Researcher: The target is a DUF968 domain-containing protein from Salinicola: MKRTALKRKTALTARQPMRRKSPRKREASPKPRKTDPRFRSPAYLRWVRSMPCCVCLQDATDAHHVIGLGWGLSGMGMTAPDSFAMPACRECHGDIHRDPELQRHQSDWLLQIIGYGLRQFPAGPIHDALIEARTFVMSKWEGSQ

The starting antibody Fv is: VH: EVQLVESGGGLIQPGGSLRLSCAASGITISSSAMTWVRQAPGKGLEWVSVIDRHGKTKYADSVKGRFTISRDNSKNTLYLQMSSLRAEDTAVYYCAREIPTGAFDVWGQGTTVTVSS VL: DIQLTQSPSFLSASVGDRVTITCRASQGIYLSLAWYQQKPGKAPNLLIYAAYRLESGVPSRFSGSGSGTEFTLTISSLQPEDFATYYCQQSQQYPFTFGQGTKLEIK

Modelled complex:
């Protein structure tokens, strides 16, 4: 079981973990299922909420994190990384959670908002996270069987 | 099977009124954004109006104040109330279902409105 | 409002040809583009949505590409039944708008 690294993928190679050649970089203290540090950015989410709702195009109020696509990005009380959020008004946000038909469109909505976000954040940690998220979403979108 | 069927078109004088209907089967119209699109003779497609899943509406500037989109969920029917009709409103009027990406995946056959004096 | 400009306005091609139709947006619309086929006297039919996605039941010879402001519809091997007018449509913002159309005639 191996996890992935970096230019990568999450770009991707599987979230799996790692084995080490006994480096100590991350070894300080053991962390349970040491989760990958998920990208979290209040600044990015604030910007996402300033965009039109991905469903109805009215003003968004919420940042909806991707769910329900079997991507392994959420679960056990954790939401997907903030780079996988999309704008939604309150009503449509609730609808996405209740409606599998709406959930199927999240990959399209993510590619849209990430594209705009890469121009809004042309460098830095947000930009890097968005590049990784775009690569991940494209691998699911184009390679889906 | 999903189907949309428009009706209510006809010949009307300028300044007149008509109500178009779009009866849906195989879908629940309150679950989707529903749209009217028109096409003047020999011309391209023009978006006219939408009513979204929450009942909010938008209109093209060319019809704003003269046309009203609505729906009756108990009859699963979309309406377009047209008033103060002008010659430039002459067109085939289609109702269409909008998918969440904003494309129109189901269209009716169209109903023709002719406004002439 | 977002203007969509299609080119060419008219296209004549032979069965078996690869055909490309272009749609240009006056501002960025990311992937919010759809393509339709319309035959005379009929309603439009959706071919492609989200710039790339093939609608169910549409033959695989149709494909879409592009993002931002420049988009293409490609027919990889033209068939006699592909004689029609083709429209692009943006859904980035209301009012939604359509390109002026491309009439495809088969030689």

Modeller: The structures are all computed, so every effect on binding is a prediction rather than a measurement.

Researcher: Numbering sequentially along the heavy (H:) and light (L:) chains, will L:Ser91 to Thr let the binder engage the target more strongly?

Modeller: No, less strongly, by prediction. This CDR-L3 serine grazes target Leu57, while threonine makes no lasting contact. Its extra methyl may fit the loop poorly, but so faint a contact explains little.

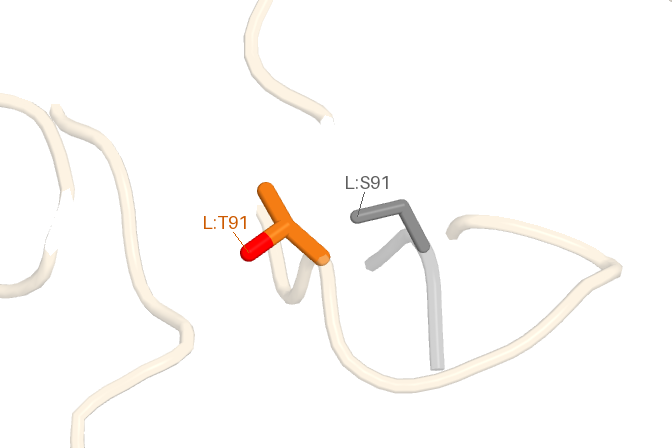
L:Ser91 to Thr, with the old side chain gray and the new one orange; target residues, blue in close-ups, are too distant to appear here. The close-ups each come from a single predicted structure, whose polar contacts are dashed; a bond that most other predictions lack is treated as absent in the text.

Researcher: Does L:Tyr52 to Phe reduce affinity?

Modeller: No, predicted affinity stays about the same, and tyrosine is kept. Either ring at this CDR-L2 position rests against target Trp141, so the hydroxyl seems dispensable. The pose shifts, and L:Tyr30 trades its contact with target Gln112 for one with Arg119.

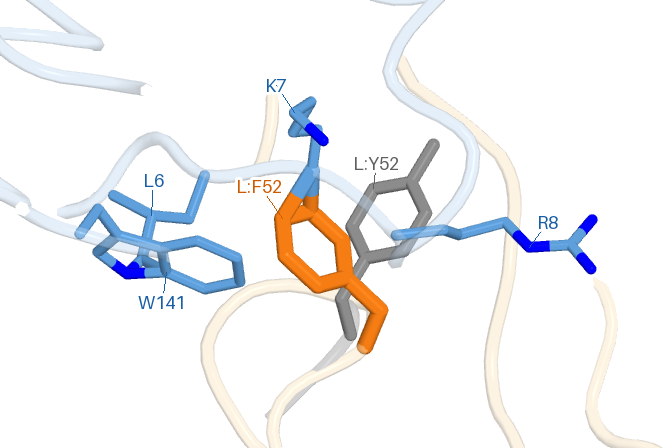
L:Tyr52 to Phe near target Leu6, Lys7, Arg8 and Trp141, with the old binder overlaid on the new pose.

Researcher: Is the H:Lys58 to Leu variant a stronger binder than the current lead?

Modeller: No, it is predicted to be weaker. The CDR-H2 lysine only brushes target Gln58, yet with leucine the binder cannot be placed reliably. The contacts leave the cause unclear.

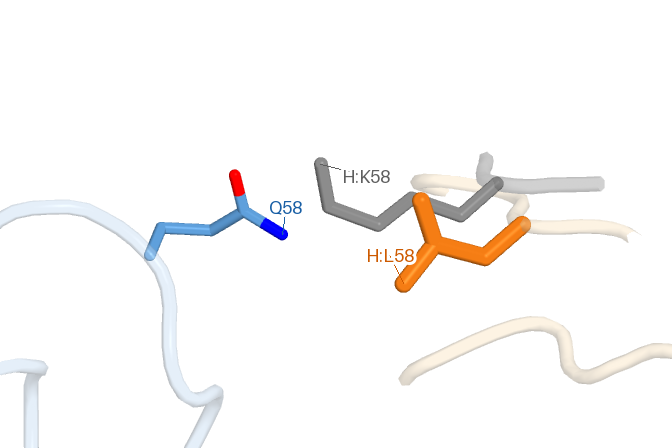
H:Lys58 to Leu beside target Gln58.

Researcher: How would you describe the combined impact of H:Lys56 to Thr, L:Tyr30 to Leu, L:Leu31 to Glu and L:Phe96 to Lys?

Modeller: Strongly negative, the prediction says. In the current lead, H:Lys56 meets target Gln58, and L:Tyr30 covers Gln112, Gly115 and Tyr116 on a target helix. L:Leu31 and L:Phe96 lie against target Leu111 and Leu57, respectively. The variant has no dependable pose. Putting charges against those leucines could be costly, but no single replacement can be blamed.

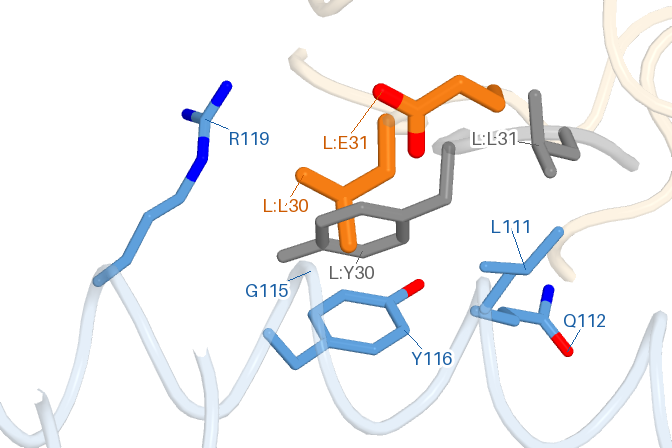
L:Tyr30 to Leu and L:Leu31 to Glu, with target Leu111, Gln112, Gly115, Tyr116 and Arg119.

Researcher: Say we introduce H:Asp52 to Leu, H:Pro100 to Leu, L:Tyr49 to Lys and L:Tyr94 to Thr. Gain, loss, or no real change?

Modeller: A large predicted loss. H:Pro100 in CDR-H3 nestles against target Leu102, His105 and Trp109, with a backbone hydrogen bond to that tryptophan, while L:Tyr94 leans on target Leu57. H:Asp52 skims target Cys56 and Gln58, and the framework residue L:Tyr49 skims target Asp108. Losing the rigid proline or the ring against Leu57 may matter, but the replacements come together and the new pose is uncertain.

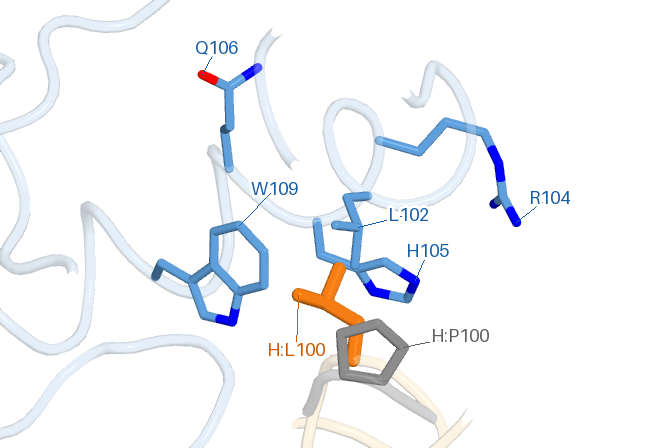
H:Pro100 to Leu, overlaid on the earlier design's pose, with target Leu102, His105 and Trp109.

Researcher: Will H:Lys58 to Arg, L:Leu31 to Arg, L:Tyr49 to Leu and L:Tyr94 to Gln make the binder engage more strongly?

Modeller: No, it is expected to engage far less strongly, so the starting design remains the current lead. H:Lys58 and L:Tyr49 have only glancing contacts, whereas L:Leu31 and L:Tyr94 cover target Leu111 and Leu57. Polar side chains plausibly suit those leucines poorly, though this step neither isolates that effect nor yields a trustworthy pose.

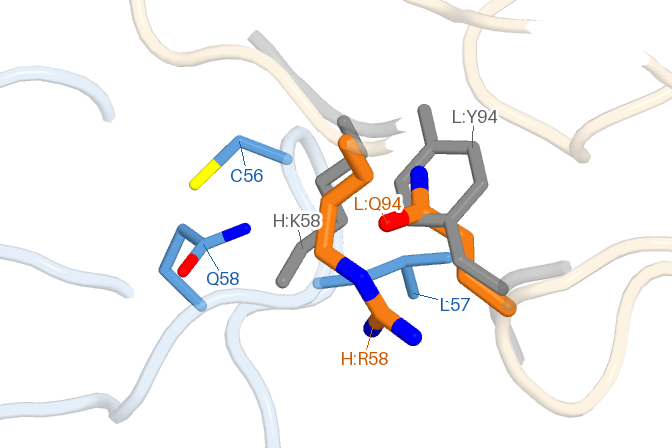
L:Tyr94 to Gln and H:Lys58 to Arg, with target Cys56, Leu57 and Gln58.

Researcher: Does L:Ser32 to Ala reduce the binder's affinity?

Modeller: No, it raises predicted affinity greatly, and this becomes the current lead. The CDR-L1 serine hydrogen-bonds to target Gln112, which alanine hardly reaches. However, the pose shifts, and L:Ile29 and L:Leu31 both gain backbone hydrogen bonds to Gln112. Removing the hydroxyl may free the glutamine's amide to pair with the loop's main chain. An existing hydrogen bond can stand in the way of a better arrangement.

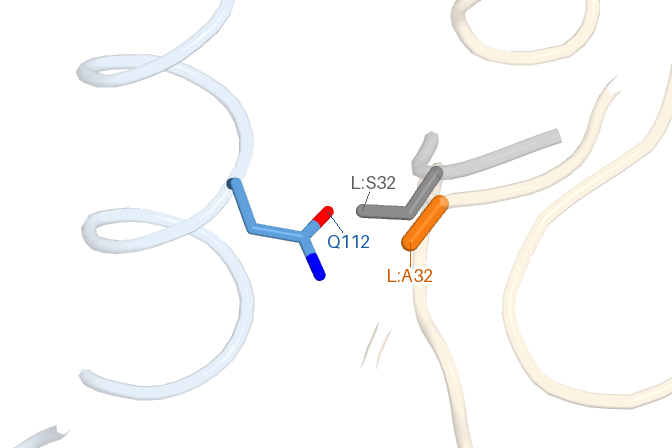
L:Ser32 to Ala beside target Gln112.

Researcher: Is a variant with H:Lys56 to Arg, L:Gly28 to Ser, L:Leu31 to Phe and L:Ala50 to Ser stronger than the current lead?

Modeller: No, weaker as modelled, so it is set aside. H:Arg56 preserves the contact with target Gln58 and the salt bridge to Glu91, and L:Phe31 preserves the contacts with target Leu111 and Gln112. L:Ser50 adds a hydrogen bond to target Asp108. In the shifted pose, though, L:Ser28 loses glycine's backbone hydrogen bond to target Tyr116. Glycine may allow a loop shape that serine disfavors, but any of the four could contribute.

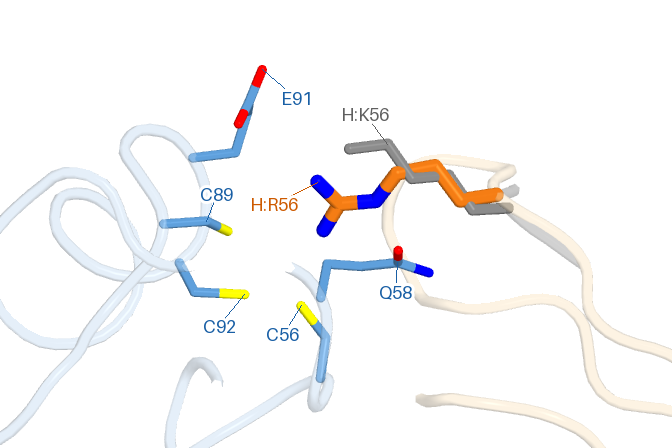
H:Lys56 to Arg, with target Gln58, Glu91 and nearby cysteines.

Researcher: What is the impact of H:Gly102 to His on binding?

Modeller: Positive, according to the prediction, and it is carried forward. This CDR-H3 glycine has no consistent contact with the target. With a shift in pose, histidine hydrogen-bonds to the backbone of target Cys54 and lies against Val55 and Leu57. Its ring offers both polar nitrogens and a flat face, which probably suits a loop presenting backbone beside hydrophobic side chains.

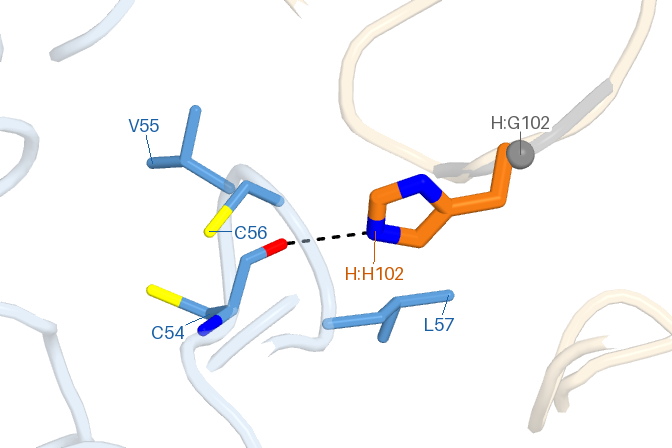
H:Gly102 to His, with target Cys54, Val55, Cys56 and Leu57.

Researcher: Suppose we combine H:Thr101 to Ser, L:Tyr30 to Phe, L:Leu31 to Ile and L:Gln92 to Asn. Gain, loss, or no real change?

Modeller: A predicted gain, and all four join the current lead. H:Ser101 keeps threonine's packing against target Asp108 and adds hydrogen bonds to it and His105. The ring at L:30 moves along the target helix, from Leu111, Gln112 and Gly115 to Gly115, Tyr116 and Arg119. L:Ile31 now covers target Asp108, Leu111 and Gln112 while retaining its backbone hydrogen bond. L:Asn92 keeps the hydrogen bonds to target Gln112 and Tyr116 but gives up packing against the latter.

Elsewhere, H:Ile99 gains contact with target His105, and L:Ala50 with target Asp108. A closer fit along the helix is a reasonable inference, with the credit belonging to the set.

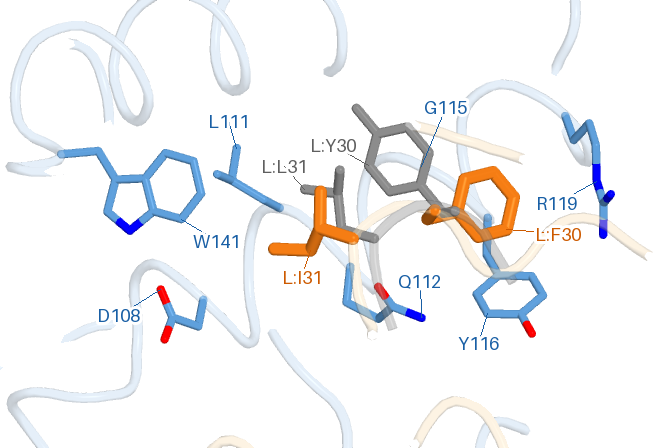
L:Tyr30 to Phe and L:Leu31 to Ile, with target Asp108, Leu111, Gln112, Gly115, Tyr116 and Arg119.

Researcher: Will L:Tyr94 to Trp let the binder engage more strongly?

Modeller: No, about as strongly in the prediction, so tyrosine stays. The larger CDR-L3 ring still lies on target Leu57 and extends to Gln58, but the extra reach brings no evident benefit.

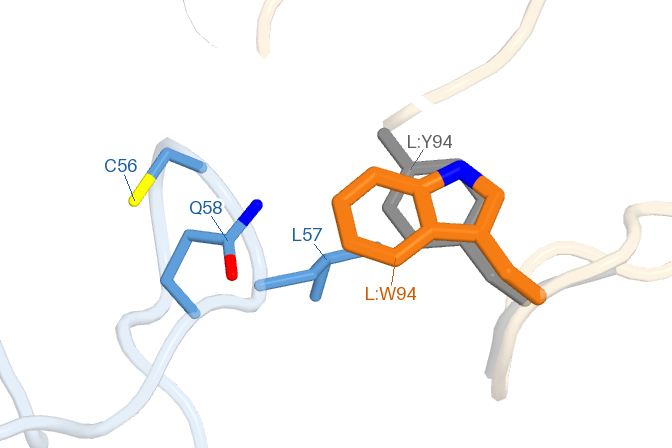
L:Tyr94 to Trp, with target Cys56, Leu57 and Gln58.

Researcher: Does L:Ala32 to Phe lower affinity?

Modeller: No, computed affinity is about level, and alanine is retained. In the current lead, alanine has a backbone hydrogen bond to target Gln112. Phenylalanine instead presses against target Asp108, Trp109 and Gln112. Meanwhile, H:Lys56 loses its salt bridge to target Glu91, and H:Ile99 and H:Pro100 lose packing against target His105 and Trp109, respectively. The bulk fits, but its gains appear to be offset on the heavy chain.

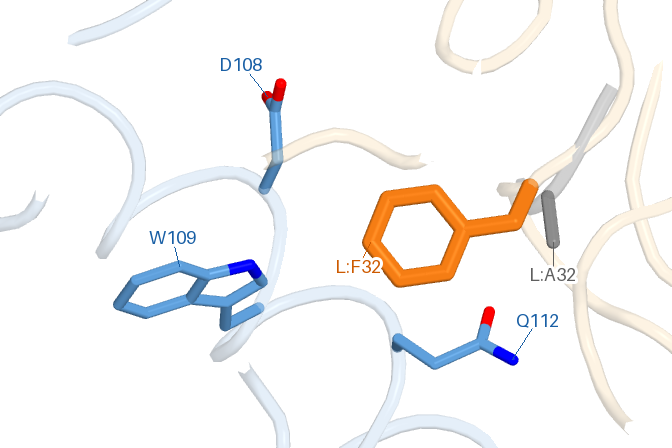
L:Ala32 to Phe, with target Asp108, Trp109 and Gln112.

Researcher: Is the L:Tyr94 to Phe variant a stronger binder than the current lead?

Modeller: No, it is predicted to be equivalent and is not adopted. Both rings cover target Leu57, suggesting that the hydroxyl contributes little.

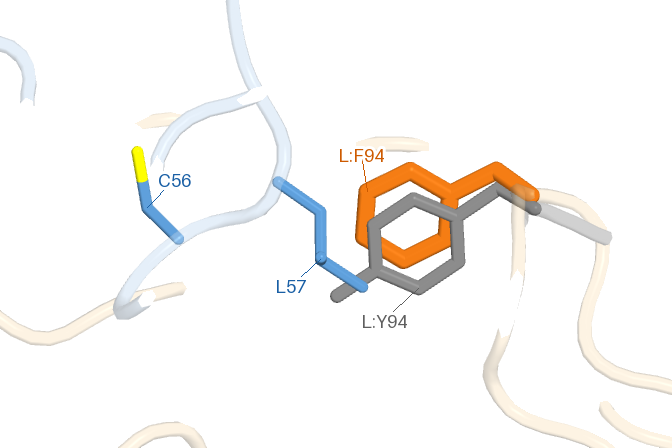
L:Tyr94 to Phe, with target Cys56 and Leu57.

Researcher: How would you describe the impact of L:Phe30 to Trp?

Modeller: Negligible, as modelled, so phenylalanine stays. Tryptophan keeps the contacts with target Gly115, Tyr116 and Arg119 and adds Gln112. Glycine leaves an open patch on a helix, and a single ring may already cover this one adequately.

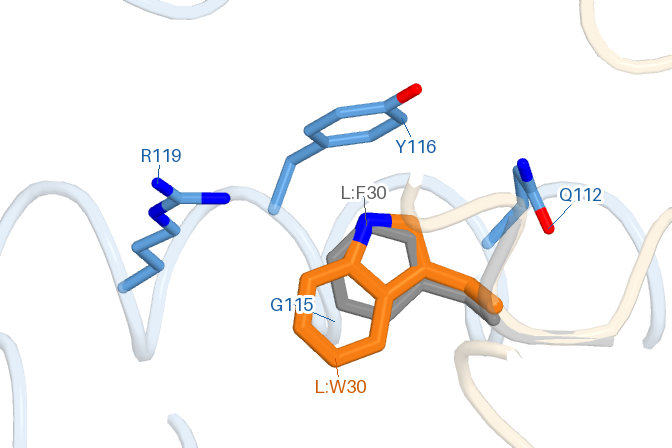
L:Phe30 to Trp, with target Gln112, Gly115, Tyr116 and Arg119.

Researcher: Which design comes out best, and what does this target want from a binder?

Modeller: The best carries H:Ser101, H:His102, L:Phe30, L:Ile31, L:Ala32 and L:Asn92. Its interface is confidently modelled, and it is predicted to bind far better than the starting design: VH: EVQLVESGGGLIQPGGSLRLSCAASGITISSSAMTWVRQAPGKGLEWVSVIDRHGKTKYADSVKGRFTISRDNSKNTLYLQMSSLRAEDTAVYYCAREIPSHAFDVWGQGTTVTVSS VL: DIQLTQSPSFLSASVGDRVTITCRASQGIFIALAWYQQKPGKAPNLLIYAAYRLESGVPSRFSGSGSGTEFTLTISSLQPEDFATYYCQQSNQYPFTFGQGTKLEIK

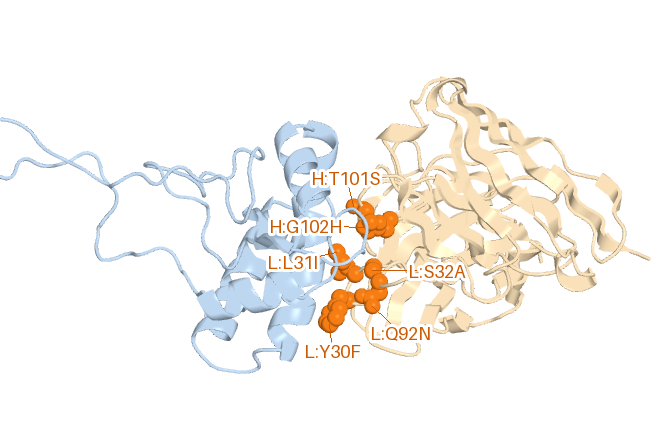
The final complex, with the target pale blue, the binder pale orange and the side chains that differ from the start as orange spheres.

Modeller: Along the target helix, the predictions favor a CDR-L1 backbone that hydrogen-bonds to Gln112, with an aromatic ring at L:30, a hydrophobic residue at L:31, and a nonpolar residue rather than serine at L:32. An amide at L:92 also bonds to target Gln112 and Tyr116.

In CDR-H3, they favor H:Pro100 against target Trp109, a small hydroxyl side chain at H:101 near target His105 and Asp108, and H:His102 reaching the target loop from Cys54 to Leu57. Rings at L:94 and L:96 cover that leucine, and another at L:52 meets target Trp141. Positive charges complement the target's acids: H:Arg53 with Asp95 and Asp99, H:Lys56 with Glu91, and L:Arg53 with Asp108.

The predictions disfavor threonine at L:91 and leucine at H:58. They also argue against charged or small polar side chains facing target Leu57 and Leu111, and against replacing H:Pro100 or L:Gly28, though that evidence comes only from combined replacements. Enlarging the rings at L:30 or L:94 adds contact without a predicted gain in binding.